# Reading a Nanobody Interface, Mutation by Mutation

The target is a tautomerase enzyme family protein.

Target sequence: MPLVRIDLNEGRSVEDLQRLSRGIHDAILAEYGIPERDYFHILTEHPRGQIVAQDAGLGFERAGGVVLIQIFTQGGRTQEAKQRLFAAVADELSAAGVAGEDVFIGYVENGAGDWSFGFGRAQYITGELAVPKK

Starting nanobody binder: QVQLAESGGGLVQAGGSLRLSCAASGRTSLRGAAGWFRQAPGKERDFVAGISRRSGNTYYADSVKGRFTITRDNYKNTLYLQMDSLKPEDTAVYYCKGPEGKTEGYVRESVWGQGTLVTVSS

Predicted complex (target, then binder):
Amino acid sequence: MPLVRIDLNEGRSVEDLQRLSRGIHDAILAEYGIPERDYFHILTEHPRGQIVAQDAGLGFERAGGVVLIQIFTQGGRTQEAKQRLFAAVADELSAAGVAGEDVFIGYVENGAGDWSFGFGRAQYITGELAVPKK
Amino acid sequence: QVQLAESGGGLVQAGGSLRLSCAASGRTSLRGAAGWFRQAPGKERDFVAGISRRSGNTYYADSVKGRFTITRDNYKNTLYLQMDSLKPEDTAVYYCKGPEGKTEGYVRESVWGQGTLVTVSS
């Protein structure tokens, strides 16, 4: 399971948004081996001027094309696996038309028992769903 | 210095075909994620097609899906765009975009070609 929030400026077509979402999901599939339909994305467009994304010292400027990505998922992945995921997301999004400097990723870990997929049950704890392997 | 060179543009009748090439030279590589964009007169630059490094997944704008095909030849360090069933709406300057440069710990800007003009007459 990853739950993904995607925040970006208004002005992209629905087609463009779906392509970005698909690119992110394809990267997660390739690196984390989750089930293909384990696909939970929230895309939110913002009016111009409401996203502030500058630079923490890498030496470039963002021109409003930034895609802010928050990935919420259970822990247990290595630092190397997370770095491969970051690279894979940037690679798929580059192929989908998003420049690498515009791909911003935050990663938030919880536990396997912190997910309810529905019905008020924790399916990773009840055994109804298996926790994906690395 | 420009390290990507587009070619294959020109004037073509509606319904015709063109094949664009983008050759990388010097230290520029097309083995990473790469793509094609286009800019019609008075319009912003639009995504056309892309291909990813890792999976080789291809991405297309809906306006060209089924008509355009992106391919990459890693040995020739060349990116191609096969454009079939061309329409007057496809008239634009087409730009090749290379992958961002990789330096350990550094982010680089994308590499762009100078563009090649495609004109589709009705």

Structures and outcomes alike are computed here, so every change in binding described below is a prediction and not a laboratory result.

## 1. I51Y and S110I

The first mutant changes I51 in CDR2 and S110 near the end of CDR3. In silico, the I51Y and S110I variant's affinity declines relative to the running best, which at this point is the starting binder. That binder stays in place.

I51 only grazes the target's A95, and Y51 does the same. S110 has no lasting contact with the target, and neither does I110. Elsewhere, the binder's R54 newly rests against the target's A88. None of this accounts for a loss, so the contacts leave the result unexplained, and the two mutations cannot be told apart.

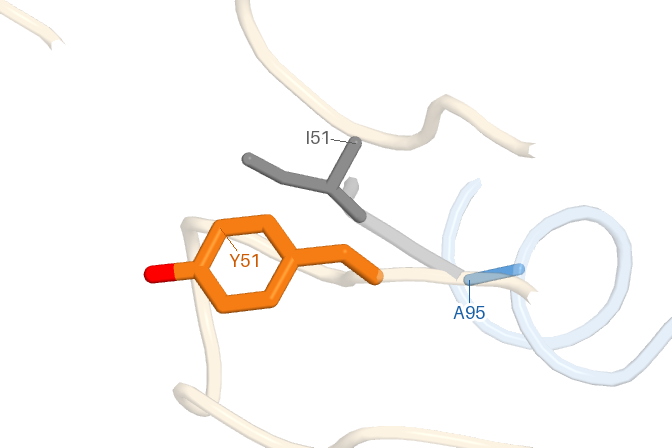
Close-up of I51Y, with the old side chain in gray, the new one in orange and the target's A95 in blue. Here and below, any dashes link polar atoms that lie close in one sampled model; the discussion ignores those that don't recur across predictions.

## 2. G50D and S110T

This mutant changes G50, at the start of CDR2, and S110 again. In the event of G50D and S110T, affinity for the target will probably decrease, and by a large amount. The starting binder remains the running best.

G50 lies lightly against the target's A95, while S110 has no steady partner. For the mutant, the model finds no placement it can trust, so there are no new contacts to read. One inference is that glycine, having no side chain, suits a tight spot where aspartate adds bulk. S110T comes along too, so G50D cannot be given the whole blame.

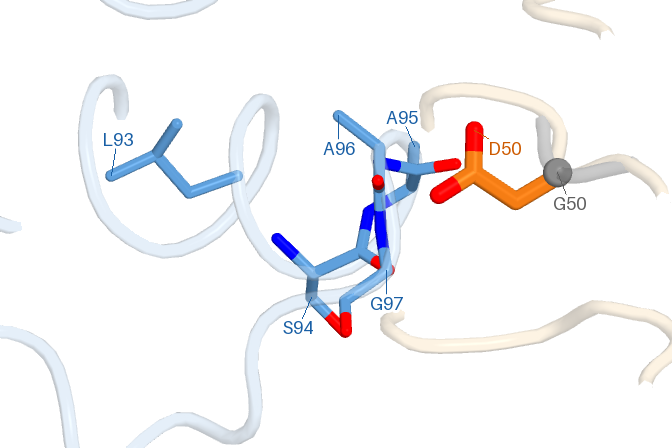
Close-up of G50D, laid onto the earlier design's pose, with the target's L93, S94, A95, A96 and G97.

## 3. S52L and E100D

Here the mutations fall on S52 in CDR2 and E100 in CDR3. If S52L and E100D go ahead, the running best will be, by a wide predicted margin, the better binder of the target. The starting binder is kept.

In that binder, S52 hydrogen-bonds to the target's E92 and sits against it, while the side chain of E100 hydrogen-bonds to the backbone of the target's G100. The mutant's pose is too uncertain to show what replaces these contacts. Leucine is nonpolar and cannot hydrogen-bond to E92 through its side chain, which probably hurts. Aspartate keeps the negative charge of E100 but is shorter, and its share of the loss is unknown.

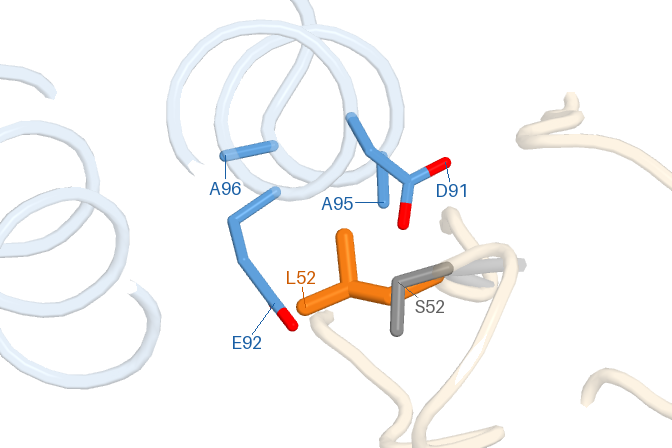
Close-up of S52L, laid onto the earlier design's pose, with the target's D91, E92, A95 and A96.

## 4. G50L and I51N

Two neighbors in CDR2 change together. The binder with G50L and I51N should bind the target far less avidly than the running best, according to the model. The starting binder carries on.

Both original residues make only slight contact with the target's A95, and the mutant yields no reliable pose for comparison. L50 is nonpolar where the earlier D50 was charged, yet both come with a large predicted loss. What they share is a side chain where glycine has none, which fits the inference that space is short at position 50. The swap of nonpolar I51 for polar asparagine may contribute as well.

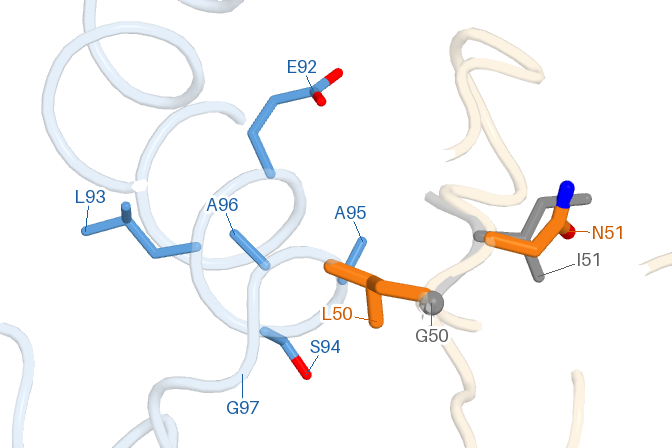
Close-up of G50L and I51N, laid onto the earlier design's pose, with the target's E92, L93, S94, A95, A96 and G97.

## 5. Y59E and K97W

This mutant alters Y59, late in CDR2, and K97, at the start of CDR3. In silico, the Y59E and K97W variant's affinity declines steeply relative to the running best. The starting binder holds its position.

Y59 is a busy residue: it packs against the target's R19, G23, A95 and A96, and hydrogen-bonds to D26 and E92. K97 merely brushes S94 and A99. No dependable pose emerges for the mutant. Glutamate gives up the aromatic ring and brings a negative charge toward the acidic D26 and E92, so repulsion is a likely part of the problem. The effect of K97W remains tangled up with it.

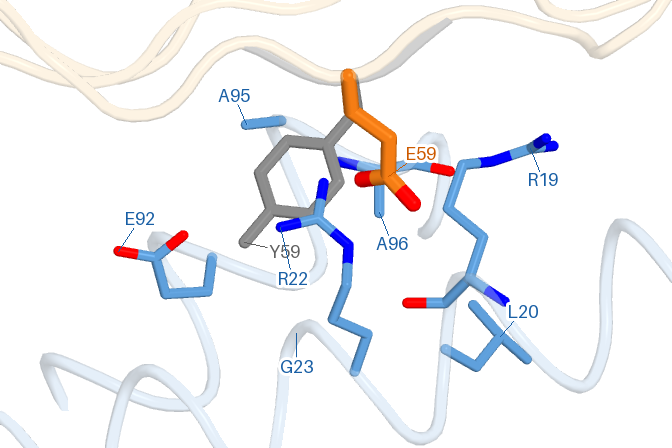
Close-up of Y59E, laid onto the earlier design's pose, with the target's R19, L20, R22, G23, E92, A95 and A96.

## 6. S52N and N57H

Both mutations are in CDR2. In the event of S52N and N57H, affinity for the target will probably decrease sharply. The starting binder is still the running best.

S52 hydrogen-bonds to the target's E92, and N57 to its D26. The model cannot place the mutant with confidence, so the fate of both bonds is unknown. Asparagine can hydrogen-bond, as leucine at this position could not, so polarity alone does not seem to be enough at position 52. Serine's small size may matter too. N57H could equally be responsible, since nothing separates the pair.

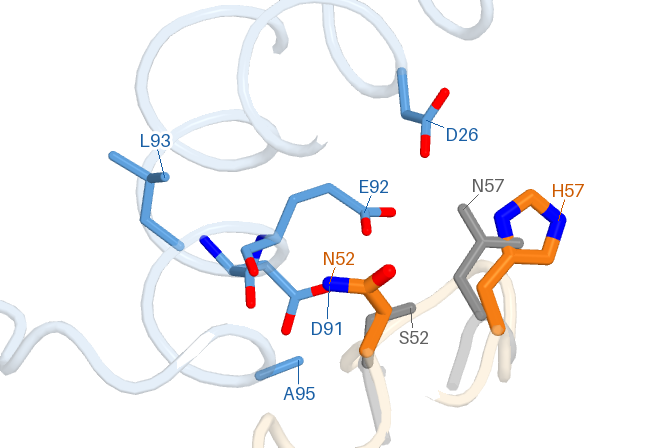
Close-up of S52N and N57H, laid onto the earlier design's pose, with the target's D26, D91, E92, L93 and A95.

## 7. R53H and Y59H

Two CDR2 residues become histidine. If R53H and Y59H go ahead, the running best will be much the better binder of the target, as the model predicts it. The starting binder stays.

R53 hydrogen-bonds to the target's D91 through its backbone. Y59 combines packing on R19, G23, A95 and A96 with hydrogen bonds to D26 and E92. The mutant's pose is not reliable enough to compare. Histidine is aromatic, but its ring is smaller than tyrosine's, so H59 probably covers less of the target. How much R53H adds to the loss is unclear.

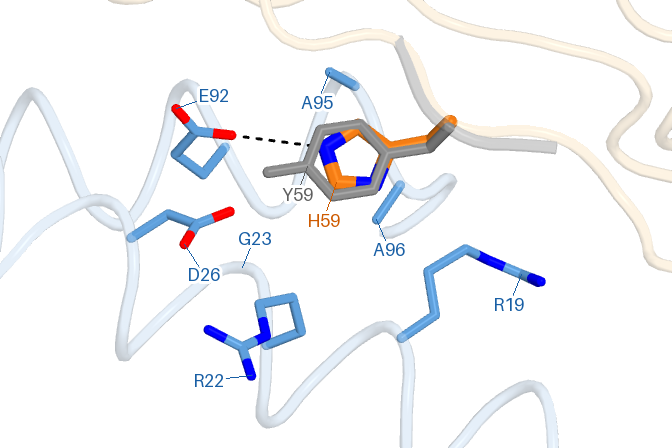
Close-up of Y59H, with the target's R19, R22, G23, D26, E92, A95 and A96.

## 8. R53G and Y59W

The same two positions change again, now to glycine and tryptophan. The binder with R53G and Y59W should bind the target about as avidly as the running best, by the model's estimate. With no predicted gain, the starting binder is retained.

The binder settles in a different pose. G53 makes its backbone hydrogen bond to the target's E92, where R53 made one to D91. W59 gives up Y59's hydrogen bonds to D26 and E92 but packs on D16, R19, L20, A95 and A96. A plausible inference is that tryptophan's large aromatic surface makes up for the lost hydrogen bonds, though the shifted pose and R53G blur the comparison.

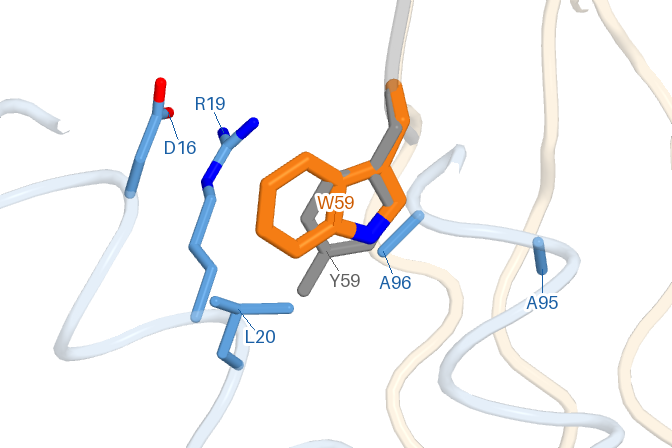
Close-up of Y59W, with the old binder laid onto the new pose and the target's D16, R19, L20, A95 and A96.

## 9. R53G and S110D

R53G returns, this time with S110D in CDR3. In silico, the R53G and S110D variant's affinity improves over the running best. Both mutations are carried forward, and this mutant becomes the running best.

G53 keeps the backbone hydrogen bond to the target's D91 that R53 had. That bond does not depend on the arginine side chain, which may be why glycine is tolerated here. D110, like S110, finds no steady partner on the target. Around them, S52 gains a hydrogen bond to D91, and R54 now packs on A87 and A88. The contacts do not show how the gain divides between the two mutations.

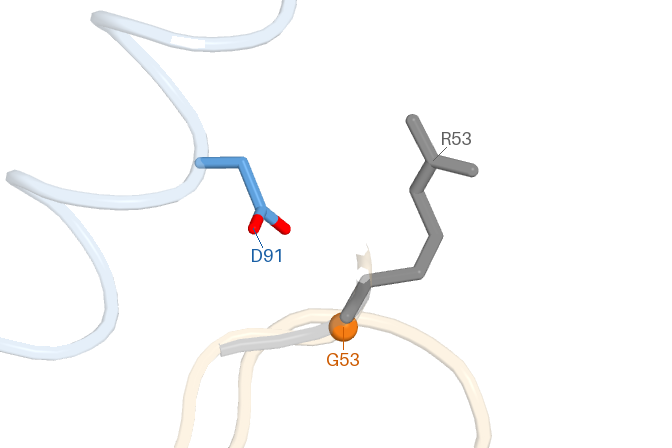
Close-up of R53G, with the target's D91.

## 10. G50D and I51P

Starting from the new running best, this mutant changes two adjacent CDR2 residues. In the event of G50D and I51P, affinity for the target will probably decrease by a wide margin. The running best, with G53 and D110, is unchanged.

G50 and I51 each touch the target's A95 only lightly, and the mutant again has no trustworthy pose. D50 has now appeared with two different partners, with a large predicted loss each time. This supports, without proving, the inference that position 50 has little room for a side chain. Proline at position 51 may do harm of its own.

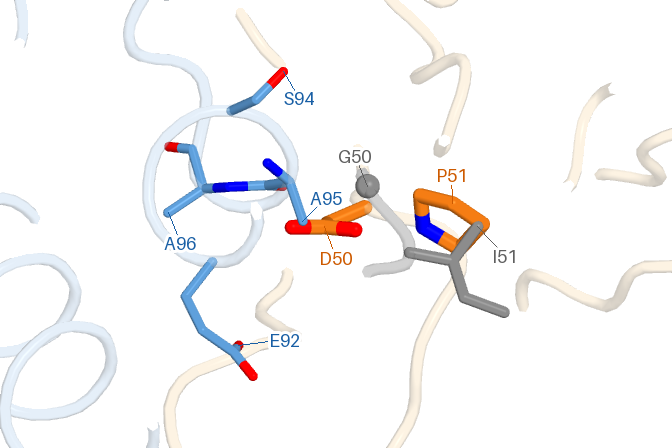
Close-up of G50D and I51P, laid onto the earlier design's pose, with the target's E92, S94, A95 and A96.

## 11. G32Y and V107G

One mutation is in CDR1, the other in CDR3. If G32Y and V107G go ahead, the running best will be outperformed as a binder of the target, the model predicts. Both mutations join R53G and S110D in a new running best.

Y32 brushes the target's D91 just as G32 did, and position 107 has no steady contact before or after. The changes lie elsewhere. S52 and N57 now pack on E92, and the backbone of T58 hydrogen-bonds to R19. In exchange, S52 and the backbone of R54 lose their hydrogen bonds to D91, and R54 leaves A87. With gains and losses side by side, the contacts do not clearly explain the improvement.

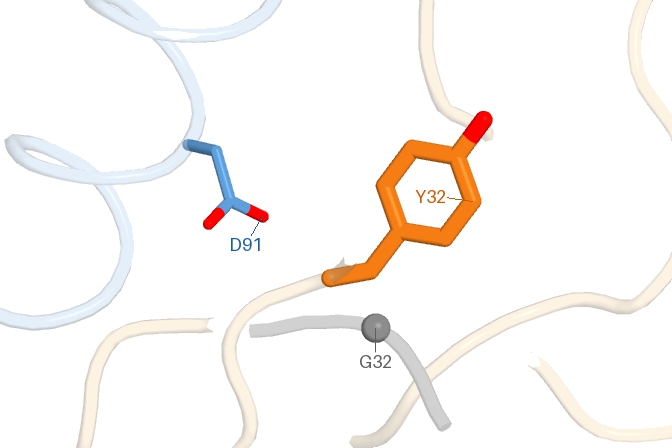
Close-up of G32Y, with the target's D91.

## 12. S52H and Y59D

This mutant changes two CDR2 residues that both engage the target's E92. The binder with S52H and Y59D should bind the target far less avidly than the running best, on the model's reckoning. The running best stands.

S52 hydrogen-bonds to E92 and packs on it. Y59 does the same, and also packs on R19, A95 and A96. No pose for the mutant can be relied on. Aspartate has no aromatic ring and puts a negative charge near E92, a likely source of repulsion, much as with Y59E. Histidine is also bulkier than serine, so the loss cannot be pinned on one position.

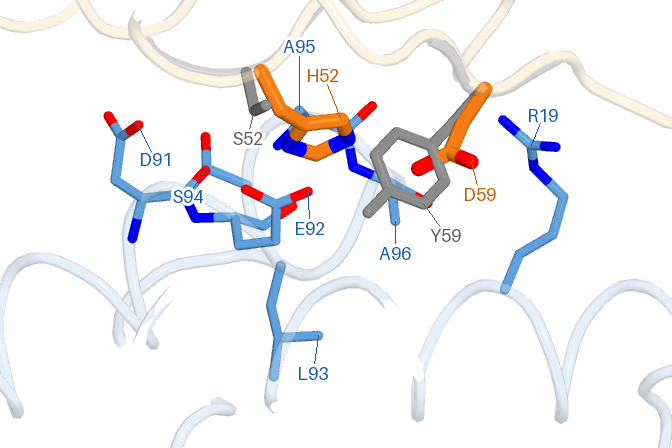
Close-up of S52H and Y59D, laid onto the earlier design's pose, with the target's R19, D91, E92, L93, S94, A95 and A96.

## 13. P99S and R108Y

Both mutations are in CDR3. In silico, the P99S and R108Y variant's affinity improves over the running best. Both are carried forward, and the mutant takes over as the running best.

Position 99 has no steady contact with the target as proline or as serine. R108 forms a salt bridge with D91 and a hydrogen bond to S94. Y108 gives up both and packs on A90 instead, while the binder's K97 picks up a hydrogen bond to S94. Tyrosine's aromatic ring may suit the small, nonpolar A90, but losing a salt bridge would normally count against a mutant, so the contacts explain the gain only in part.

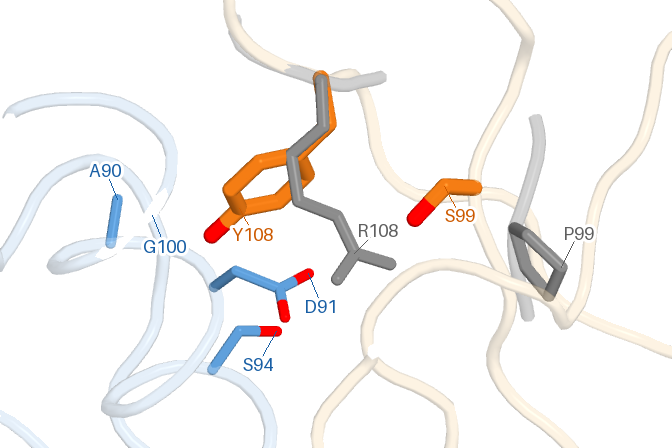
Close-up of P99S and R108Y, with the target's A90, D91, S94 and G100.

## 14. Y59D and K97T

Y59D comes back with a new partner in CDR3. In the event of Y59D and K97T, affinity for the target will probably decrease greatly. The running best keeps its place.

Y59 packs on the target's R19, A95 and A96 and hydrogen-bonds to E92, while K97 holds its hydrogen bond to S94. The model offers no firm pose for the mutant. As before, a negative charge close to E92 is a likely handicap. Threonine is shorter than lysine and may not reach S94, but its effect is not isolated.

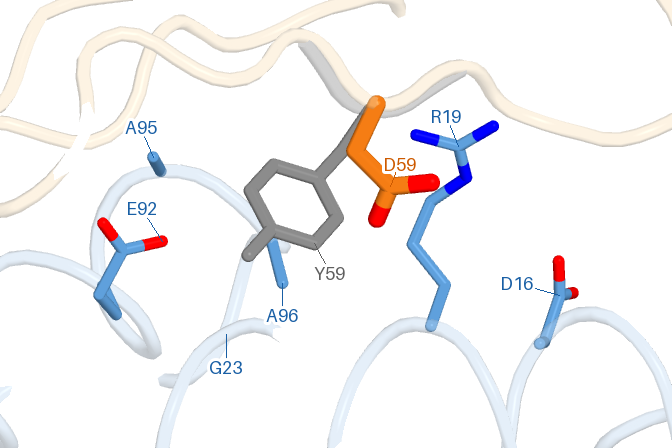
Close-up of Y59D, laid onto the earlier design's pose, with the target's D16, R19, G23, E92, A95 and A96.

## 15. A33R and I51L

The mutations here are in CDR1 and CDR2. If A33R and I51L go ahead, the running best will be by far the better binder of the target, in the model's prediction. It is left as it was.

R33 gains a salt bridge with the target's D91, and so does R54. Yet position 33 loses its backbone hydrogen bond to D91 and its packing on A95, G53 loses its own backbone bond to D91, R54 lets go of A30's backbone, and S52 no longer packs on E92. L51 grazes A95 as I51 did. The likely inference is that arginine's bulk disturbs a close fit that its charge cannot repay, though I51L may share the blame.

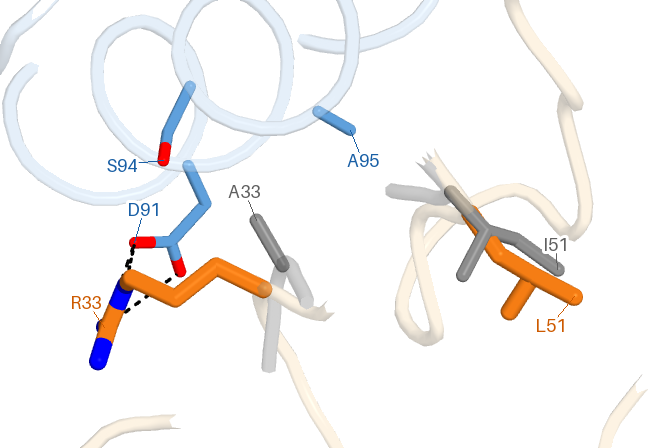
Close-up of A33R and I51L, with the target's D91, S94 and A95.

## The overall best

The best design is the mutant from section 13, which carries R53G, S110D, G32Y, V107G, P99S and R108Y. Its predicted affinity is far better than that of the starting binder.

Final nanobody binder: QVQLAESGGGLVQAGGSLRLSCAASGRTSLRYAAGWFRQAPGKERDFVAGISGRSGNTYYADSVKGRFTITRDNYKNTLYLQMDSLKPEDTAVYYCKGSEGKTEGYGYEDVWGQGTLVTVSS

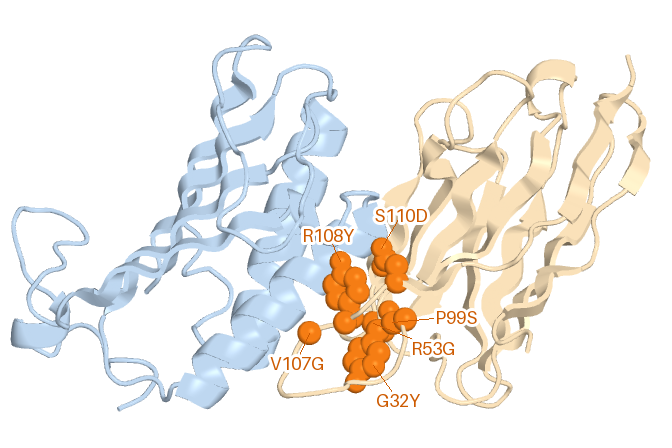
The whole final complex, with the target in pale blue, the binder in pale orange and the side chains that differ from the start shown as orange spheres.

## What this target wants from a binder

The predictions favor a binder that fits closely against the target's small alanines, A90, A95 and A96, while offering hydrogen bonds and positive charge to the acidic residues around them.

Position 59 favors a large aromatic side chain. Tyrosine serves in the best design and tryptophan roughly holds its own, whereas histidine and the acids D and E all accompany large predicted losses. Position 52 favors serine, small and able to hydrogen-bond to E92; L, N and H all fare badly, though never alone. At position 33, alanine fits against D91, S94 and A95, and the one larger residue tried there, arginine, comes with a large loss. Position 50 seems to want glycine, and I51 is best left alone, since every mutant that changes it is predicted to bind less well.

Position 53 works through its backbone, so glycine suffices. Nearby, R54 reaches E31 and the backbone of A30, K65 pairs with D16, N57 hydrogen-bonds to D26 and E92, and K97 to S94. F47 packs on A95, A96 and G97, Y106 on Q83 and R84, and Y108 on A90. Of these, only N57, K97 and position 108 were varied, always with a partner.

What to avoid, above all, is negative charge facing D16, D26, D91 or E92. The binder's own D62 sits close to D16 in the final model, an untested weak point. Added positive charge is no sure remedy either, as A33R suggests. Finally, S110D, V107G and P99S belong to improved mutants without touching the target steadily, so their individual value remains open.